The starting design is a 119-residue nanobody (VHH), modelled against a largely helical face of a DUF982 domain-containing protein.

Target: MEYGDWNNPVIVDLDGIGHFAIITNALDAANCMSEDWPVNGGPAMDEAVLVCLDAVLGKVSAERSRKAFLEAAREAGLSVRPDSGSLH

Starting nanobody: EVQLVESGGGLVQPGGSLTLSCAASGFSIRTFSLAWYRQAPGKKRELVAGITTEGVTQYMDSVKGRFTISRDNAKNSVYLQMNSLRAEDTAVYYCAAWQKVDGSPSLYWGQGTLVTVSS

Co-folded model of the target and the binder:
């Protein structure tokens, strides 16, 4: 498993009209929050970006980065759901 | 004022080498994690190499064995040695510095330096 890979991907609806992204790892999450976020960030997004960058370097667990991303999405008012796939 | 300034980019032939430098000013890199990222036109930014405050390094698979990240805390700089360059390494390269401290999160990005690998 690469550093920052999420066992449970997340689907986020970035604009509420079906432009969704499938986020499978901390680097994709950081890029999404930095480049595609539909609103101004807040403290949860700021924290999530740093946690995700640390996860890419292996300094924190991938699951902590996933939880931080979910908090940033909640702060932004975005709909998120887990991808229902199983690990193989 | 806080800045990260990349330099060393340019045009190089396949198989060639370049050294990128990133000089920090307005803060000390001693307590920061550092990384090089790159972005080719129309593509997402991707991690190239990272280095912790303790000197532990990580590399993307496609550059492992060809690129080396290093930090020099005394010179307040981070470097990327790029060897055996390929056309797919063409991108704008950015340095980043970040740390988590109580009540004062910090993340800084450089402006980028262009590397073009072409005959």
């Amino acid at each position: 498993m690469e550093y920052g890979d999420w066992n449970n991907p997340v689907i986020v609806d970035l604009d509420g009209i079906g432009h969704f992204a499938i986020i499978t790892n901390a680097l994709d999450a950081a890029n999404c929050m930095s480049e595609d976020w539909p609103v101004n960030g807040g403290p949860a997004m700021d924290e999530a970006v740093l946690v995700c960058l640390d996860a890419v370097l292996g300094k924190v667990s991938a699951e902590r980065s996933r939880k931080a991303f979910l908090e940033a999405a909640r702060e932004a008012g975005l709909s998120v759901r887990p991808d229902s796939g199983s690990l193989h | 004022e806080v800045q990260l300034v990349e330099s060393g980019g340019g045009l190089v032939q396949p198989g060639g080498s370049l050294t990128l430098s990133c000089a920090a000013s307005g803060f000390s890199i001693r307590t920061f994690s550092l990384a090089w990222y790159r972005q080719a036109p129309g593509k997402k930014r991707e991690l190239v190499a990272g280095i912790t405050t303790e000197g532990v390094t990580q590399y993307m698979d496609s550059v492992k064995g060809r690129f080396t990240i290093s930090r020099d805390n005394a010179k307040n700089s981070v470097y990327l040695q790029m060897n055996s360059l390929r056309a797919e390494d063409t991108a704008v390269y950015y340095c980043a510095a970040w740390q988590k401290v109580d009540g004062s999160p910090s993340l800084y990005w450089g402006q980028g330096t262009l590397v073009t690998v072409s005959s």

Numbering runs sequentially along each chain, not by an antibody scheme. The binder's CDR3 lies against one helix: W98, K100, P105 and L107 gather around target L50, and W98 also meets target L53 and L57 and hydrogen-bonds to D54. Binder S33 (CDR1) and T52 (CDR2) engage the target's loop residue K59, while binder Q58 rests on target Y3. The framework adds contacts with target L27, N31 and V56.

Nothing here is measured in a lab: the structures and the effect of every swap are computed predictions. Each mutant is built on the best design so far, the incumbent, and compared with it.

With K100->R applied, predicted binding is enhanced. In this CDR3 position lysine only leans on target L50. Arginine keeps that contact, reaches V51 and forms salt bridges with the target's E47 and D54. Its long side chain and broad charged tip seem to suit this acidic helix well enough to offset the nearby positive charge of target R64. This mutant becomes the incumbent.

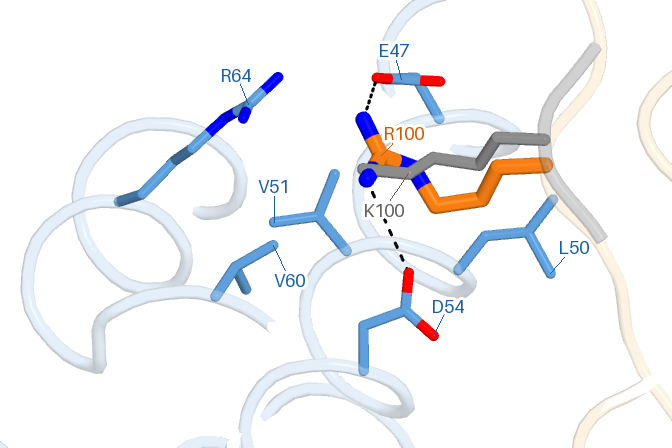
K100->R, with the old side chain gray, the new one orange, and target E47, L50, V51, D54, V60 and R64 blue. Dashes in these pictures mark polar contacts in a single prediction; the text goes by what most predictions agree on, which may be fewer bonds.

The P105->R form is predicted to grip the target about as tightly as the incumbent. Further along CDR3, arginine preserves proline's contact with target L50 and adds a salt bridge to E47. Binder R100 already pairs with that glutamate, so a second partner may add little, or the gain may be cancelled by losing proline's rigidity. Proline stays.

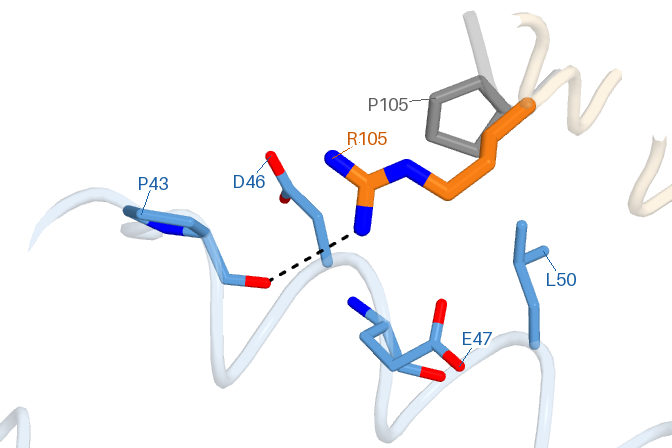
P105->R beside target P43, D46, E47 and L50.

W98->M leaves the nanobody a far weaker binder in the prediction. Tryptophan spreads its ring across target L50, L53 and L57 and donates a hydrogen bond to D54. Methionine is hydrophobic too, but offers neither the flat surface nor the donor. The mutant cannot be placed reliably on the target, so I infer the cause from what is removed. W98 is kept.

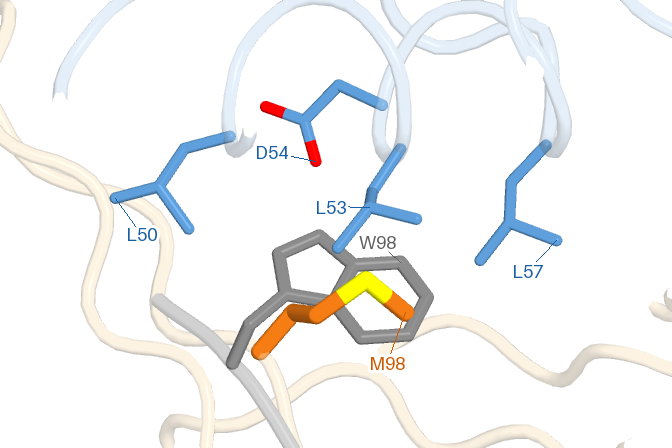
W98->M laid onto the earlier pose, with target L50, L53, D54 and L57.

The S33->T + Y59->F mutant is expected to bind less tightly than the incumbent. In CDR1, S33 now only grazes target D54, L57 and K59, whereas threonine hydrogen-bonds to K59. In CDR2, Y59 brushes target M1, and phenylalanine makes no lasting contact. Either the added methyl or the missing hydroxyl could be responsible, and the pair is dropped despite its new hydrogen bond.

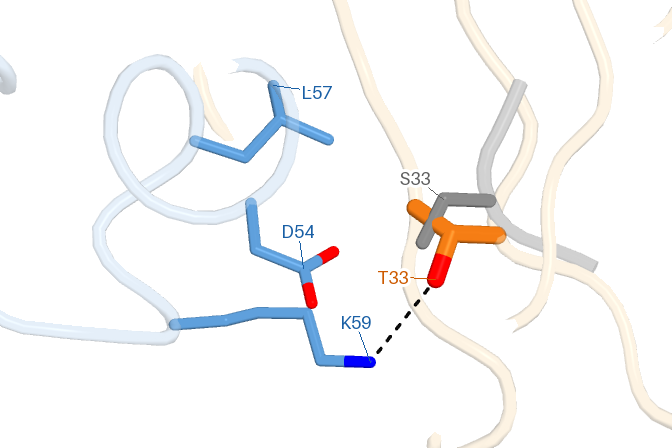
S33->T beside target D54, L57 and K59.

Binding-wise, the Q99->G mutant is predicted to be greatly improved. Both residues only skim target L50, so the changes lie away from this CDR3 site. Binder P105 settles onto target D46 and E47, and binder T53 gains a hydrogen bond to K59. Meanwhile binder R45, L47 and T52 let go of target N31, V56 and K59, respectively. My reading is that glycine's small size or backbone freedom lets the loop seat better between W98 and R100. The new incumbent carries G99 and R100.

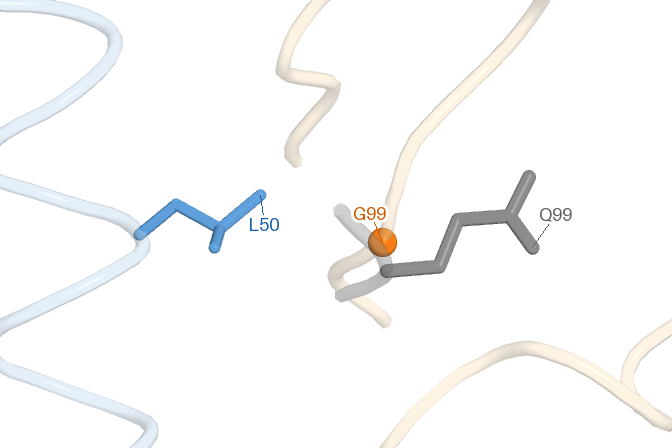
Q99->G near target L50.

With S106->A applied, modelled binding is roughly maintained. This CDR3 position has only a marginal contact with target L50 either way, so its hydroxyl appears dispensable. Target K59 trades its hydrogen bond with binder T53 for packing against binder T52. The incumbent stands.

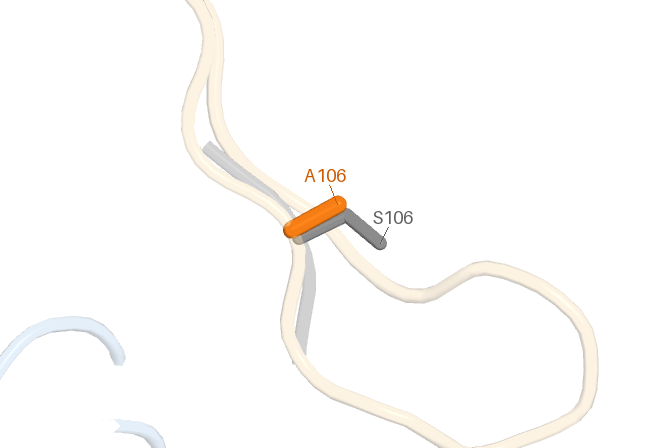
S106->A, with no target residue near enough to draw.

The T52->D form is computed to hold the target less tightly. Threonine in CDR2 rests on target L57, while aspartate lies against K59 without forming a salt bridge, and binder T53 loses its hydrogen bond to that lysine. The framework regains contacts with target L27, N31 and V56 and gives up one with M1. A charged group is probably a poor replacement next to a leucine, even with a lysine close by. The swap is not kept.

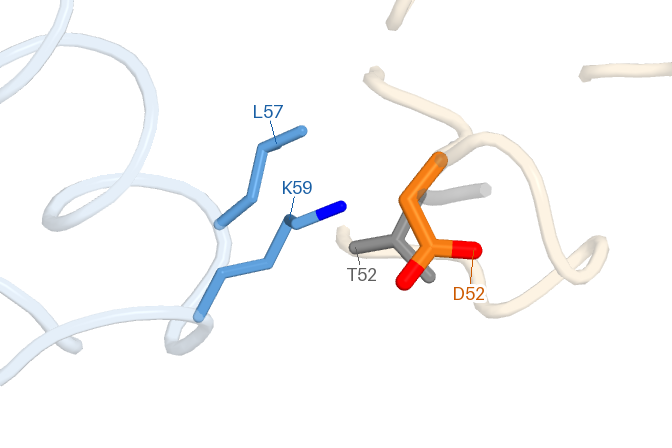
T52->D beside target L57 and K59.

I51->T makes for a weaker predicted binder. This CDR2 residue hardly reaches target L57 before or after, yet the hydrogen bond from binder T53 to target K59 disappears. That loss alone is a thin explanation, since S106->A tolerates it. This isoleucine usually points into a nanobody's core, so a smaller, more polar residue may support the loop less well.

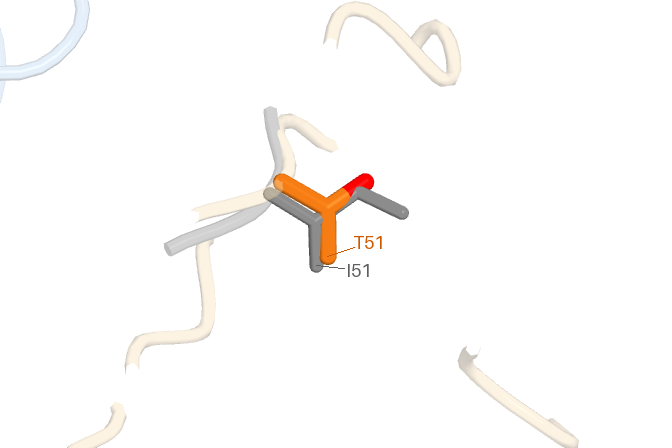
I51->T, with no target residue in drawing range.

The I51->Q mutant should, by the prediction, bind far less tightly than the incumbent. Contact with target L57 stays minimal and binder T53 again releases K59. The framework also rearranges: binder L47 moves from target M1 and L27 to V56, and binder K44 pairs with target D28. A flexible polar side chain in a probably buried site could disturb CDR2 more than threonine, which shares isoleucine's branching next to the backbone. I51 stays.

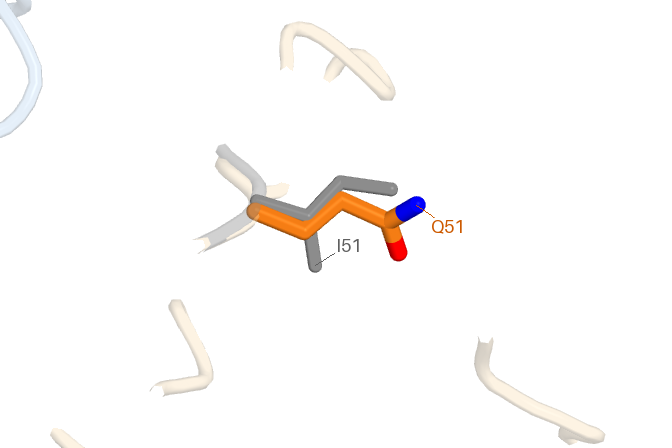
I51->Q, with no target residue close enough to show.

In terms of predicted binding, S33->F is severely impaired. Serine sits just at the edge of target D54, L57 and K59, and with phenylalanine there is no dependable model of the complex. A likely reason is that this part of CDR1 has no room for a ring. A lightly contacting side chain does not always mark an empty pocket.

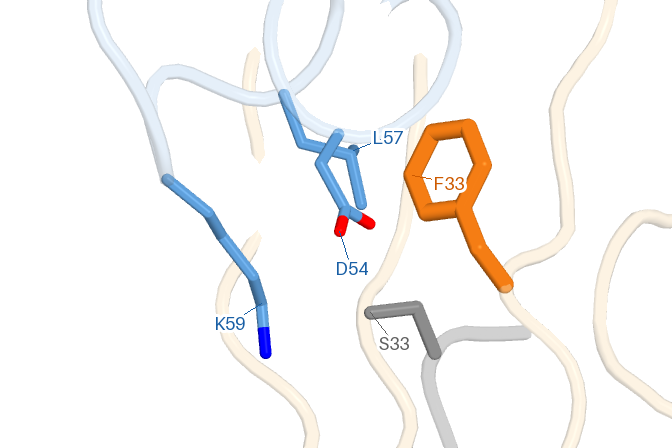
S33->F with target D54, L57 and K59.

With G99->W applied, computed binding is sharply reduced. For all its size, tryptophan only grazes target L50, as glycine does. Elsewhere, binder T52 slips from target L57 to K59, and binder L47 leaves target M1 and L27 for V56. This fits the idea that position 99 serves the shape of CDR3, and that bulk there alters how the whole nanobody sits.

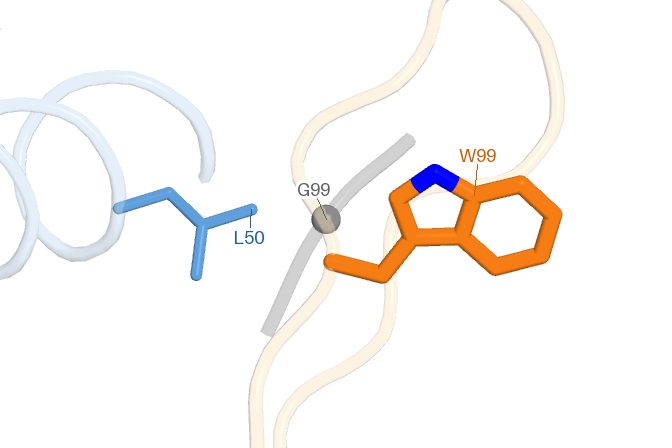
G99->W near target L50.

The W98->I + R100->A form is predicted to grip far less tightly. It removes the ring that covers target L53 and L57 and bonds to D54, along with the arginine that pairs with target E47 and lies on L50. No trustworthy binding arrangement emerges. The damage cannot be divided between the swaps, although W98->M shows that losing the tryptophan alone can be very costly.

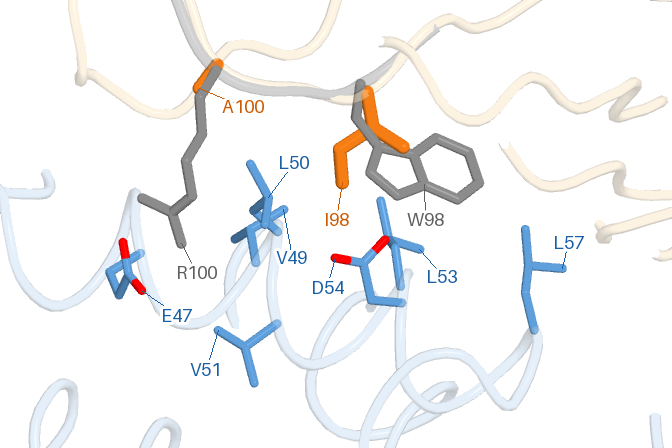
W98->I + R100->A laid onto the earlier pose, with target residues including E47, L50, L53, D54 and L57.

I51->L leaves a much weaker binder, as modelled. Leucine stays as peripheral to target L57 as isoleucine, binder T53 loses its bond to K59, and binder L47 picks up target V56. These contacts do not explain so large a drop. Since leucine fares worse than threonine, hydrophobicity is evidently insufficient, and branching next to the backbone may matter. The incumbent keeps I51.

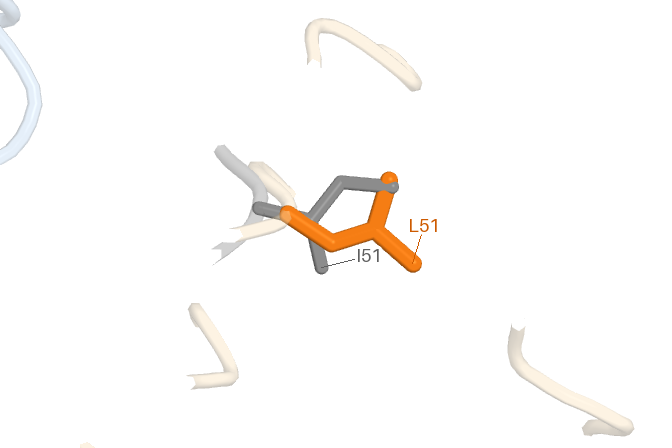
I51->L, with no target residue near enough to appear.

The Q58->W + R100->L mutant is expected to bind more weakly than the incumbent. In CDR2, tryptophan retains glutamine's contact with target L57 but exchanges Y3 for V56. In CDR3, leucine loses the salt bridge to target E47 and scarcely meets L50. Binder D61 also ends up near the like-charged target E2. Losing the charge pair is a plausible cost, but neither swap is tested alone, and both are discarded.

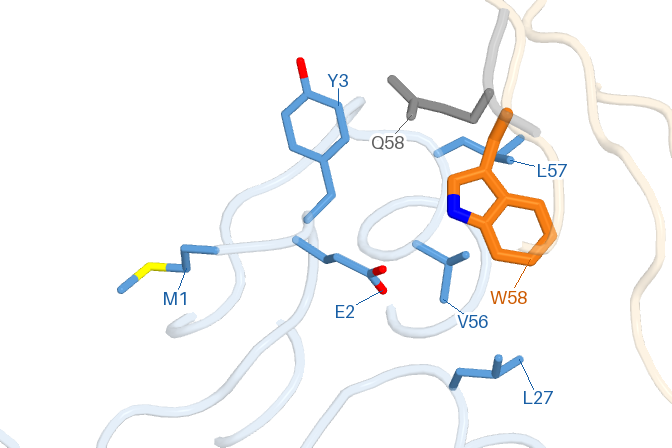
Q58->W among target M1, E2, Y3, L27, V56 and L57.

Binding-wise, S33->N + G50->Y is heavily impaired in the prediction. Both original residues are small and lie at the fringe of target L57, with binder S33 also near D54 and K59. Enlarging them together yields no reliable placement on the target. Crowding where CDR1 and CDR2 approach the end of the helix is a reasonable guess, though either swap could be the cause.

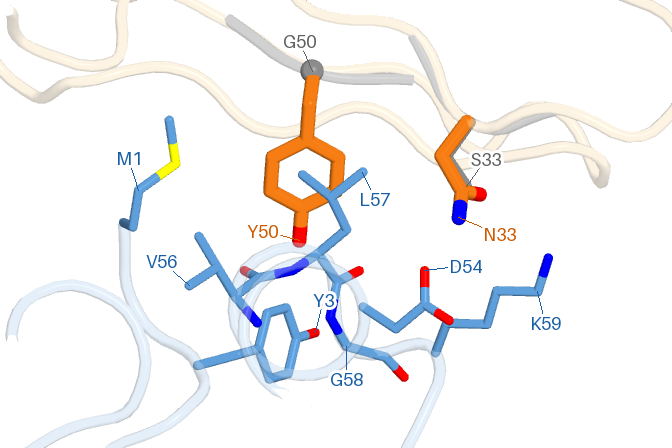
S33->N + G50->Y laid onto the earlier pose, with target residues including Y3, D54, V56, L57 and K59.

With L107->I in place, predicted binding is reduced. Leucine in CDR3 lightly touches target V49 and L53, and isoleucine packs more firmly against V49. Binder R45 and T52 regain target N31 and K59, respectively, while binder T53 loses its hydrogen bond. The contacts give no clear reason for the decline, and leucine is retained.

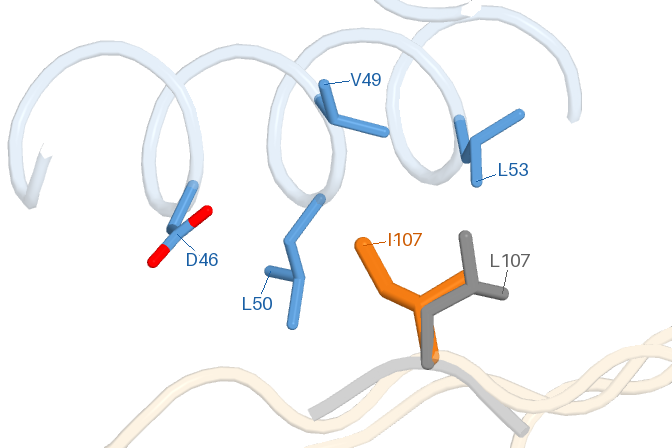
L107->I beside target D46, V49, L50 and L53.

The T52->S + T53->D form is predicted to grip the target more tightly. Serine keeps the contact with target L57 and also meets K59, while aspartate replaces a hydrogen bond to K59 with a salt bridge. Compared with T52->D, the acid sits one step along CDR2, where it can pair with the lysine while the leucine stays covered. That is an attractive explanation, though the credit belongs to the two swaps together. Both join the incumbent.

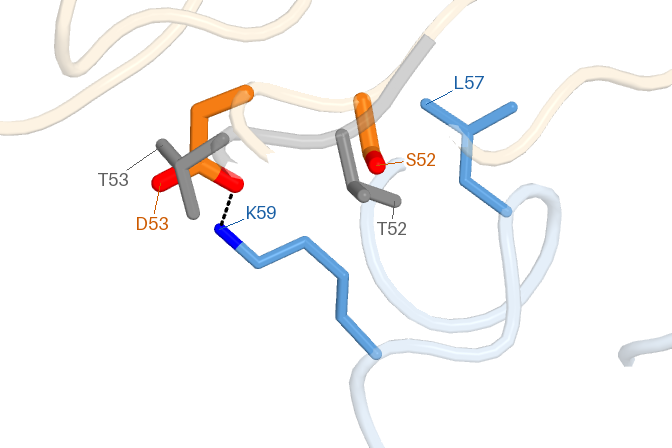
T52->S + T53->D beside target L57 and K59.

W98->P turns this design into a far weaker predicted binder. Proline touches target L50 in place of tryptophan's contacts with L53, D54 and L57, and the nanobody shifts. Binder S33 and A35 move onto target L53, but binder R100 loses E47 and L50, and P105 loses D46. Removing the ring while constraining the backbone seems to unseat much of CDR3, so the swap is dropped.

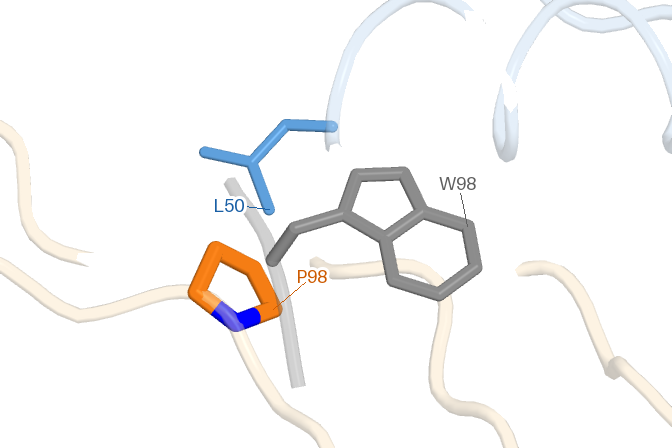
W98->P near target L50, with the old binder laid onto the new pose.

The S52->T + G99->D mutant is expected to bind much less tightly than the incumbent. Threonine keeps serine's contacts with target L57 and K59, and aspartate, like glycine, only skims L50. However, binder P105 comes away from target D46 and E47, the contacts that arrived with G99. I suspect the aspartate, since glutamine and tryptophan also do poorly there and the helix is acidic, but this pair does not isolate it. Neither swap is kept.

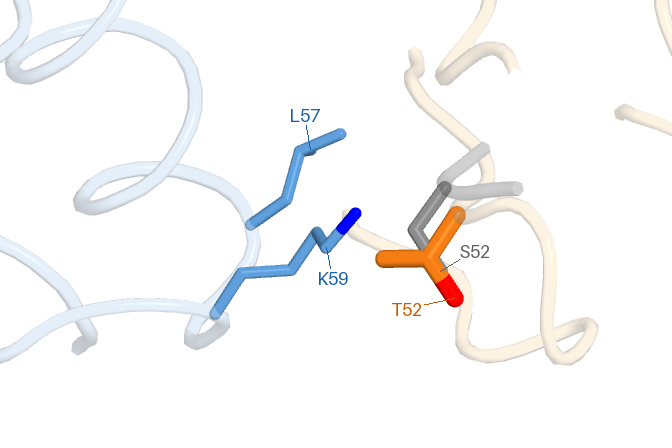
S52->T beside target L57 and K59.

The best design overall is the start plus T52->S + T53->D + Q99->G + K100->R. It is predicted to bind far better than the start, and its interface is modelled with confidence.

Its sequence: EVQLVESGGGLVQPGGSLTLSCAASGFSIRTFSLAWYRQAPGKKRELVAGISDEGVTQYMDSVKGRFTISRDNAKNSVYLQMNSLRAEDTAVYYCAAWGRVDGSPSLYWGQGTLVTVSS

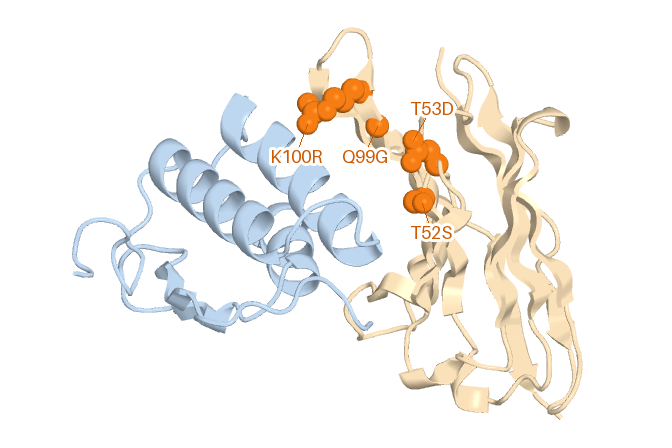
The final complex, with the target pale blue, the binder pale orange, and side chains that differ from the start as orange spheres.

For this target, the predictions favor a hydrophobic center with complementary charges on either side. Binder position 98 wants tryptophan, covering target L53 and L57 and bonding to D54. Position 100 does best with arginine, lying over target L50 and pairing with E47. Glycine between them appears to help binder P105 settle on target D46 and E47. In CDR2, the favored combination is serine at 52 and aspartate at 53, facing target L57 and K59. Around the edge, binder Q58 meets the target's N-terminal residues and L57, framework L47 rests on target M1 and L27, and framework K44 pairs with target D36.

The predictions argue against replacing binder W98, adding a sizeable side chain at 99, putting bulk at 33 or placing the acid at 52. They also favor keeping binder I51 and L107, where even exchanging leucine and isoleucine carries a cost despite little direct contact with the target.